# Mutations in a minibinder against a Bacillota deaminase domain

Target, a CMP/dCMP-type deaminase domain-containing protein from Bacillota: MTELIQKQWKEHSICAAIVNEKMEIISTGKTTIAQTNDPTAHAEVNAIRSACKLLKTATLPTGYWLYSTFEPCPLCSSAIIWSGIDGVVYANDPRFRGSLPNWSFIKCKTILEQGYDIHPVALIEHFMLDDIKNYFTRHEI

Starting binder, 66 residues: SYEELEKLAIKLMEEFKSKGGKEKAKKAARALIKRASESKEDDENELIILVVIIIFGQFEIREKKQ

Computed backbone of the complex, before any changes:
Amino acid sequence: MTELIQKQWKEHSICAAIVNEKMEIISTGKTTIAQTNDPTAHAEVNAIRSACKLLKTATLPTGYWLYSTFEPCPLCSSAIIWSGIDGVVYANDPRFRGSLPNWSFIKCKTILEQGYDIHPVALIEHFMLDDIKNYFTRHEI
Amino acid sequence: SYEELEKLAIKLMEEFKSKGGKEKAKKAARALIKRASESKEDDENELIILVVIIIFGQFEIREKKQ
């Protein structure tokens, strides 16, 4: 893992949020790897840590979902399983990635499926975020 | 700012829960997308898009009943 990769993360803010069963945003997170000198300080991990700290628990209650602007990498996918999150929604729109590599060198779906016995996690993948934006932008306003 | 957008996201989620909230959420998503297309603030746009993803995901969860 090189300084080049860390510099690219500084240039692109990935955002994540955790939402409870009542549709309340419990926490948000963004990547802070360079600011904290912590290679695990990914947006998803930060959101999980913040939610667990707020609720004073290591395992989130039933019905908590994680939302991310980018496919969770293998680190974050594993953290999702251990946190007790019941589901994940992510976008993988090329315009949000820009020129960044796909850091999910193992698909989030695969990791969640293989972690089923630890904690089942539902997954909603929307690589077509551009279609969602077009639907809401061009013809409905 | 980031804080203003976070508060807006919380407010929109509360409106989504109300009577007629599905149509209100669609209208809010369209307005947020338009605001993002007019803004030059990259960090602001990422948070706006996160709010849109949350709204869309809540529609999917409610329709599919997992």

The site comprised a group of target strands, including Cys15 to Ala17, Ile25 and Tyr67, their adjoining loops, and a helix carrying Ile132 and Tyr135. The binder's third helix lay across the strands, flanked by its first helix at target Met23 and Thr28 and its second at the target helix. All structures and binding outcomes were computed, and none was measured.

Each trial mutated the best binder so far, called the reference, and its mutations were carried forward only if it displaced that reference.

## 1. Binder positions 45 and 60

The predicted change in binding for asparagine 45 to glycine with glutamate 60 to tyrosine was an increase. Both lay in the third helix. Glu60 had only grazed target Ile124, whereas tyrosine packed against Ile124 and Phe127. Asn45 had lacked a steady partner, and glycine brushed target Tyr135, which also gained contacts with binder Ala36 and Glu46. Either nonpolar burial or a closer approach to Tyr135 may have helped. This variant became the reference.

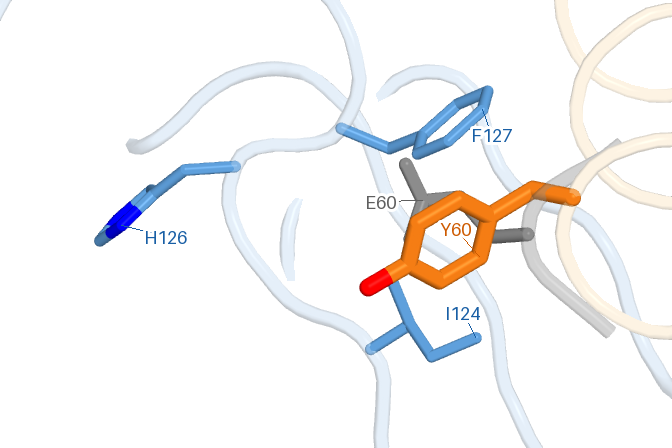
Glutamate 60 to tyrosine beside target Ile124, His126 and Phe127, with the old side chain gray, the new one orange and target residues blue. The close-ups each come from a single predicted structure, whose polar contacts are dashed; the discussion ignores those that don't recur across predictions.

## 2. Binder positions 36, 37 and 53

Against the reference, the variant with alanine 36 to valine, serine 37 to glycine and isoleucine 53 to arginine lost heavily on predicted affinity. No reliable complex emerged. Ala36 and Ser37 had faced target Tyr135 from the second helix, and Ile53 had rested on target Tyr67, Thr69 and Ala91. Burying a charge there was plausibly costly, although the three effects could not be separated.

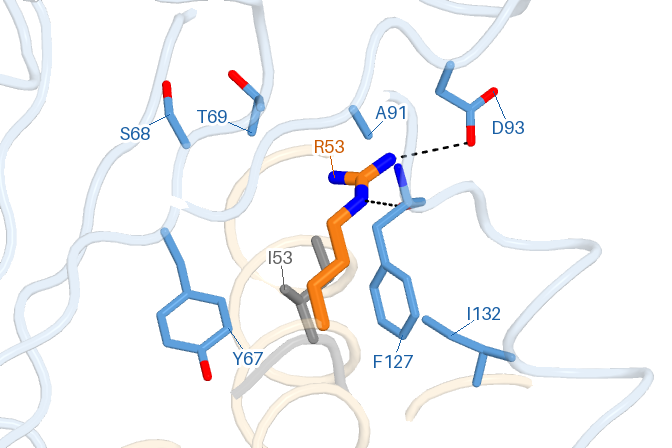
Isoleucine 53 to arginine near target Tyr67, Thr69, Ala91 and Phe127.

## 3. Binder position 56

Phenylalanine 56 to methionine appeared to leave modelled affinity higher. Both side chains reached from the third helix to target Phe127 and Met128, and binder Ile10 and Ile53 each lost a contact. Flexible methionine may have fitted this nonpolar patch better than a rigid ring, but the contacts did not explain the gain. Met56 joined the reference.

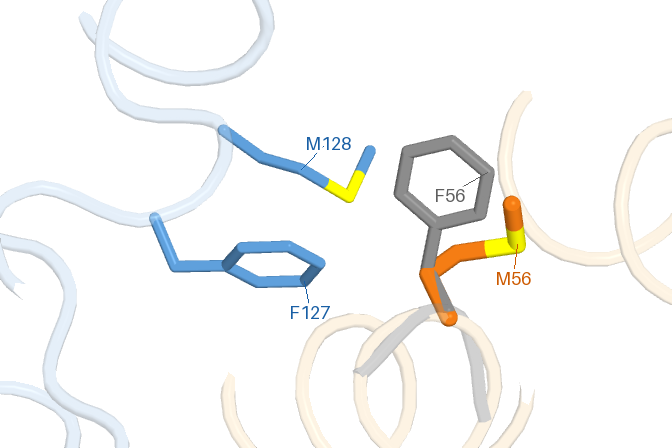
Phenylalanine 56 to methionine beside target Phe127 and Met128.

## 4. Binder positions 9, 33 and 62

The computed binding call for alanine 9 to serine, isoleucine 33 to glutamate and arginine 62 to tyrosine was a large loss. Position 9 still skimmed target Ile25. Glu33, in the second helix, kept contact with target Ile132 but placed a charge against that hydrophobic side chain, near acidic Asp131. Tyr62 gave up arginine's hydrogen bond to the target Glu21 backbone and its packing on Met23. Both of the latter changes could have contributed.

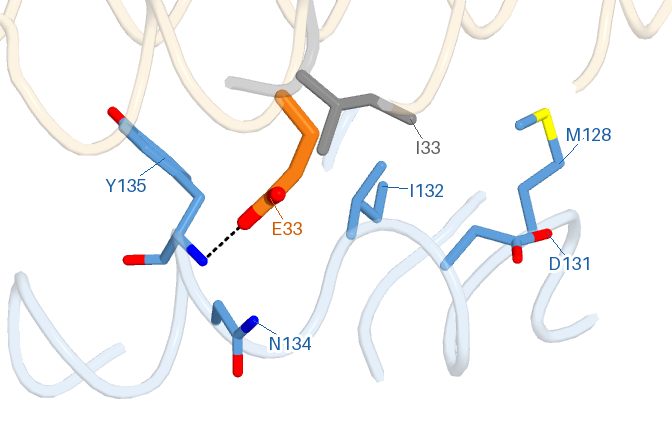
Isoleucine 33 to glutamate near target Asp131, Ile132 and Tyr135.

## 5. Binder position 62

For arginine 62 to alanine, predicted binding decreased. From the end of the third helix, arginine had reached the backbone of target Glu21 and lain against Met23. Alanine, like tyrosine before it, made no lasting contact, suggesting that a long, flexible hydrogen-bond donor suited this edge of the site. Arg62 was retained.

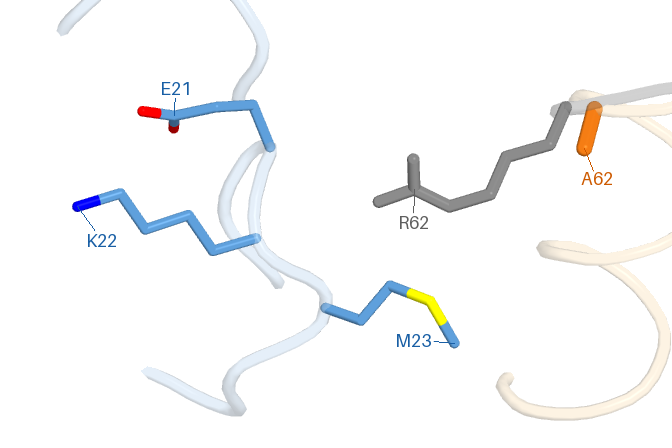
Arginine 62 to alanine beside target Glu21, Lys22 and Met23.

## 6. Binder positions 50 and 61

The variant with leucine 50 to isoleucine and isoleucine 61 to valine fell behind the reference on predicted affinity. At the centre of the interface, Ile50 kept target Cys15, Tyr67 and Thr69 and added Ser68, but no longer reached Ala16 or Ala17. Val61 still met target Trp65, with one carbon fewer. Either mutation could have loosened the third helix's packing, and neither was kept.

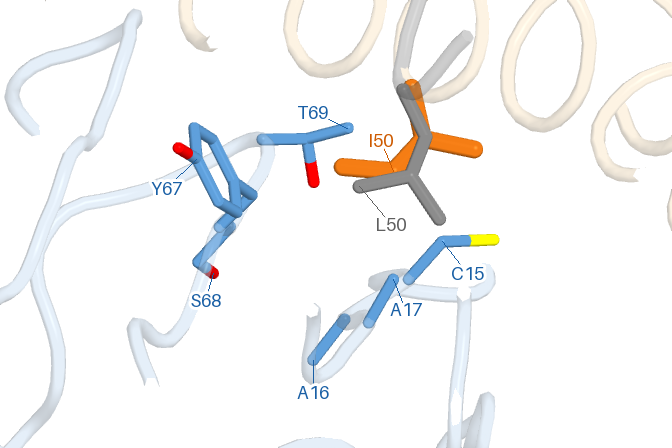
Leucine 50 to isoleucine among target Cys15, Ala16, Ala17, Tyr67 and Thr69.

## 7. Binder position 60

Tyrosine 60 to glutamine seemed to leave expected affinity about where it was. Glutamine kept target Phe127 and lost Ile124, while the binder's first helix gained contacts with target Ile25 and Lys30. An aromatic ring therefore appeared dispensable here, though Tyr60 stayed in the reference.

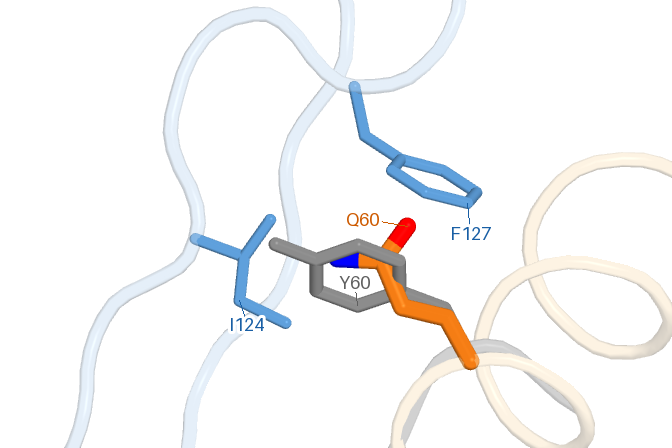
Tyrosine 60 to glutamine beside target Ile124 and Phe127.

## 8. Binder positions 17, 37 and 39

The predicted binding call for lysine 17 to arginine, serine 37 to threonine and serine 39 to threonine was a gain. Ser37 had formed a backbone hydrogen bond to target Arg138. Thr37 bonded to His139 instead and packed against Tyr135 and Arg138, plausibly helped by its extra methyl group. Loop position 39 still only brushed target His139. Arg17 kept target Met23 but lost lysine's bond to the Lys22 backbone, while its helix gained packing on Ile25 and Lys30. No single mutation could be credited, and all three were carried forward.

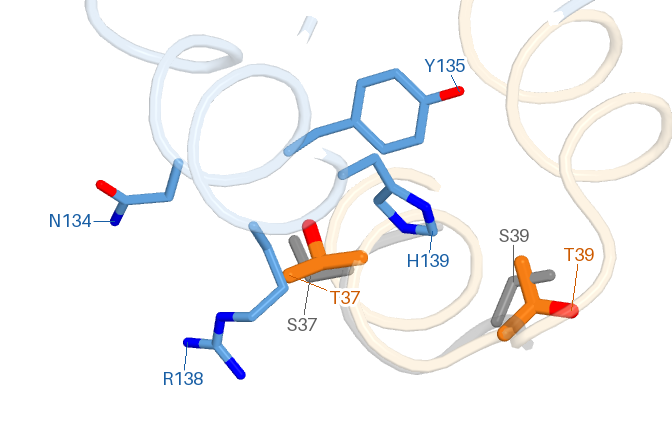
Serines 37 and 39 to threonine near target Tyr135, Arg138 and His139.

## 9. Binder positions 50 and 52

The computed change in binding for leucine 50 to phenylalanine with valine 52 to tryptophan was a large decrease. Phe50 lost target Tyr67 and Ser68 and reached Thr28. Trp52 extended beyond valine's partner, target Met128, to Asp131 and Ile132. Meanwhile, binder Ile33 and Ala36 lost contacts with the target helix, suggesting that the added bulk displaced neighbouring packing.

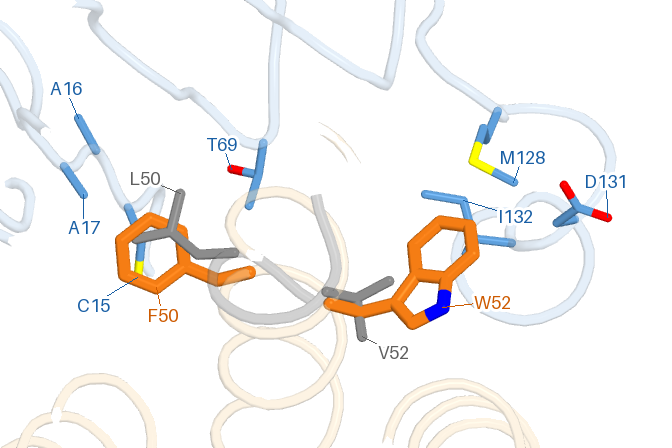
Leucine 50 to phenylalanine and valine 52 to tryptophan near target Cys15, Thr69, Met128 and Ile132.

## 10. Binder positions 46 and 50

The variant with glutamate 46 to aspartate and leucine 50 to glutamate trailed the reference widely on modelled affinity. The shorter Asp46 still bonded to target Tyr135 but lost Ser13, Cys15 and Thr69. Glu50 hydrogen-bonded to target Thr69 but abandoned leucine's packing on Ala16, Ala17, Tyr67 and Ser68. The new bonds probably could not repay the lost packing and the cost of stripping water from a carboxylate.

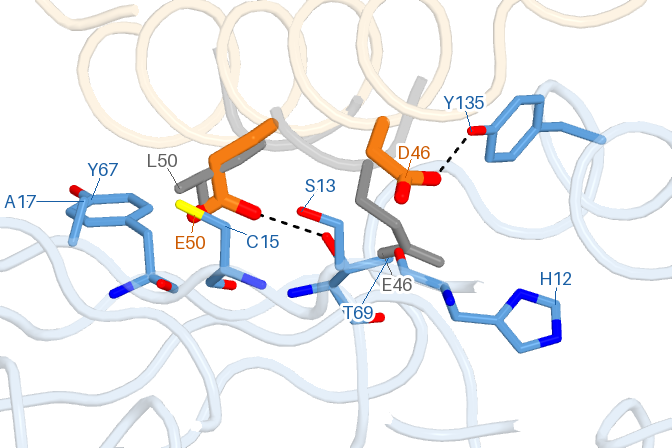
Leucine 50 to glutamate and glutamate 46 to aspartate near target Ser13, Cys15, Thr69 and Tyr135.

## 11. Binder position 50

Leucine 50 to isoleucine appeared to leave predicted affinity essentially unchanged. Isoleucine preserved leucine's target partners except Ala17, so a similarly sized aliphatic residue seemed acceptable. This pointed to Val61 as the likelier liability in trial 6, although the reference had since changed. Leu50 was retained.

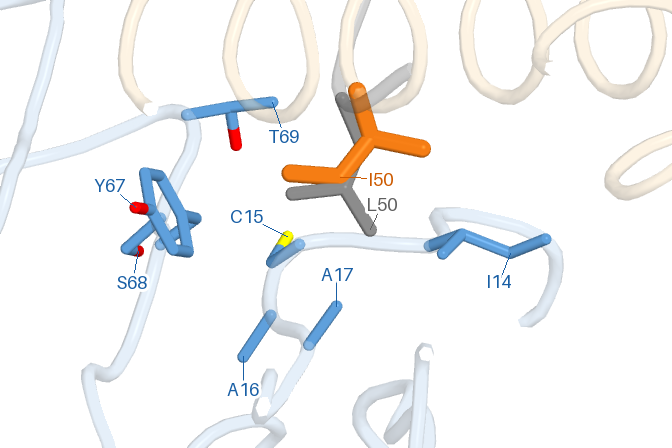
Leucine 50 to isoleucine among target Cys15, Ala16, Ala17, Tyr67 and Ser68.

## 12. Binder position 58

The modelled binding call for glutamine 58 to histidine was no appreciable change. Histidine kept the third helix in contact with target Met23 but lost both the packing and the hydrogen bond with Tyr67. That bond apparently contributed little on balance. The reference kept Gln58.

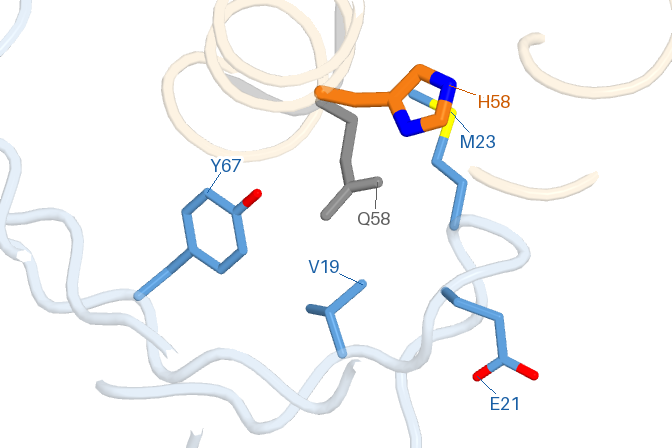
Glutamine 58 to histidine beside target Val19, Met23 and Tyr67.

## 13. Binder positions 17, 39 and 46

Predicted binding decreased sharply with arginine 17 to tyrosine, threonine 39 to tyrosine and glutamate 46 to proline. Tyr17 lost target Met23, while Tyr39 gained a backbone hydrogen bond to target His139. Pro46 only skimmed the surface where glutamate had bonded to target Thr69 and Tyr135, and proline may also have distorted the third helix. Binder Glu6 lost target Thr28 as well, so the disruption extended beyond the mutated positions.

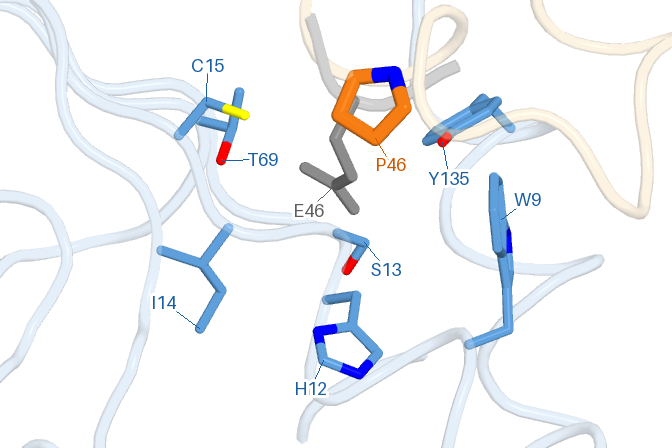
Glutamate 46 to proline near target Ser13, Cys15, Thr69 and Tyr135.

## 14. Binder positions 13, 52 and 57

Against the reference, the variant with methionine 13 to proline, valine 52 to glutamate and glycine 57 to glutamine lost badly on computed affinity. Pro13, a likely disruptor of the first helix, kept target Ile25 but lost Met23. Charged Glu52 scarcely met target Met128, which valine had packed against. Gln57 pressed on target Tyr67, Val89 and Phe127 where glycine had left room, and binder Gln58 and Tyr60 lost interactions, consistent with crowding. Any of the three could have been responsible.

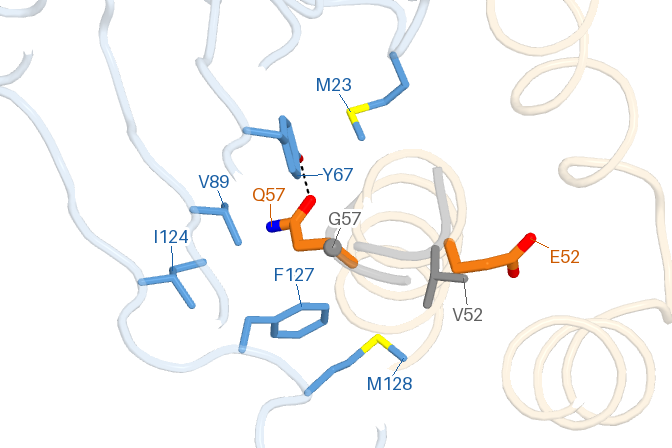
Glycine 57 to glutamine and valine 52 to glutamate near target Tyr67, Val89, Phe127 and Met128.

## 15. Binder positions 36 and 58

Alanine 36 to valine with glutamine 58 to histidine seemed to leave expected affinity far lower. His58 again lost target Tyr67, but it had been tolerated alone, which implicated Val36 or the combination. Valine still touched target Tyr135, while its backbone bond moved from His139 to Arg138. Binder Thr37 and Glu46 lost hydrogen bonds to target His139 and Thr69, respectively. A branched side chain may have been too bulky between these closely apposed helices.

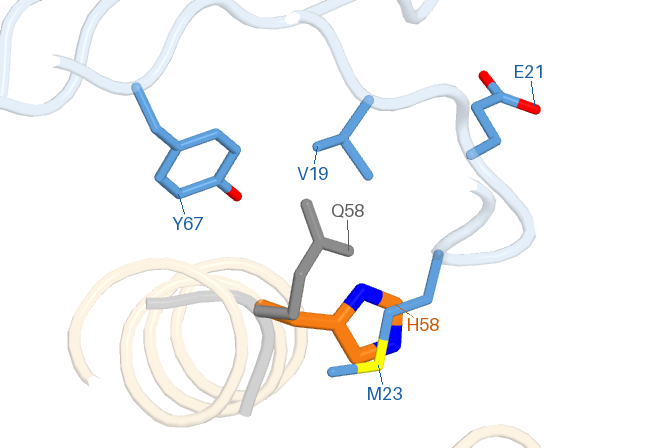
Glutamine 58 to histidine near target Glu21, Met23 and Tyr67.

## 16. Binder positions 53 and 58

The predicted binding call for isoleucine 53 to lysine with glutamine 58 to alanine was a severe loss. The binder could not be placed with confidence, so new contacts were unknown. Ile53 had packed against target Tyr67 and Phe127, and Gln58 against Met23 and Tyr67. As in trial 2, a positive charge at this hydrophobic position was a plausible cause, though it was not isolated.

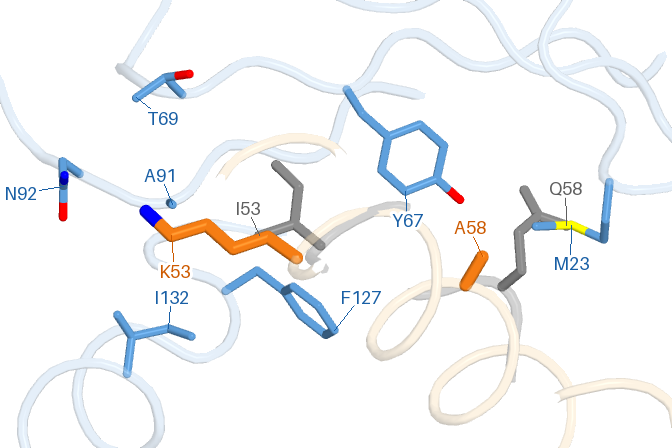
Isoleucine 53 to lysine and glutamine 58 to alanine near target Met23, Tyr67 and Phe127.

## 17. Binder positions 45, 50 and 53

The modelled change in binding for glycine 45 to asparagine, leucine 50 to tyrosine and isoleucine 53 to glutamine was a large decrease. No dependable binding arrangement was obtained. Asn45 restored a side chain near target Tyr135, Tyr50 put a large ring where leucine had fitted against the target strands, and Gln53 brought an amide to the site between target Tyr67 and Phe127. Excess bulk and polarity in the core probably both mattered.

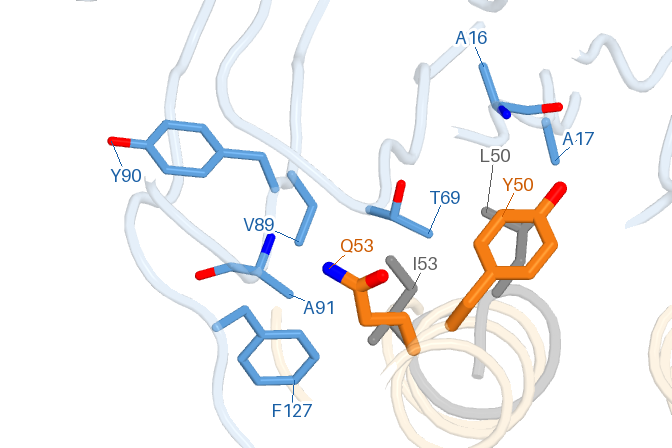
Leucine 50 to tyrosine and isoleucine 53 to glutamine near target Ala16, Ala17, Thr69 and Phe127.

## The resulting design

The best design was the reference from trial 8, carrying Arg17, Thr37, Thr39, Gly45, Met56 and Tyr60. Its interface was confidently modelled, and it was predicted to bind far better than the starting binder.

Final binder: SYEELEKLAIKLMEEFRSKGGKEKAKKAARALIKRATETKEDDEGELIILVVIIIMGQFYIREKKQ

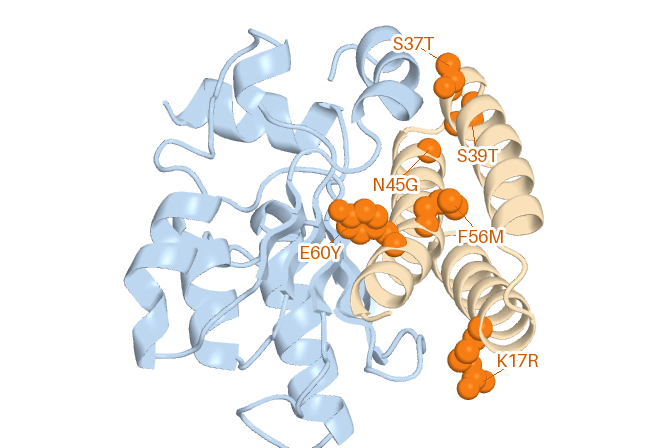
The whole final complex, with the target pale blue, the binder pale orange and side chains that differ from the start as orange spheres.

## What the predictions favored

The predictions favored a snug, hydrophobic face on the binder's third helix. Position 50 took leucine or isoleucine against the target strands around Cys15 and Tyr67. Ile53 covered target Tyr67 and Phe127, Ile54 met Val19 and Ile25, and Ile61 met Trp65. Val52 lay against target Met128, and methionine was preferred to phenylalanine at position 56.

Polar anchors bordered this core: binder Glu46 at target Thr69 and Tyr135, Glu6 at Thr28, and Arg62, whose removal lowered predicted binding. Near the target helix, the favored design had nonpolar Ile33, small Ala36 and Gly45, and Thr37. Position 58 tolerated histidine, and position 60 glutamine.

The changes to avoid were charged or aromatic residues at 50 and 52, charged or polar residues at 53, added bulk at 36 or 57, shortening or removing the acid at 46, and proline within the helices. These warnings came from combined mutations, so they described patterns in the predictions rather than isolated effects.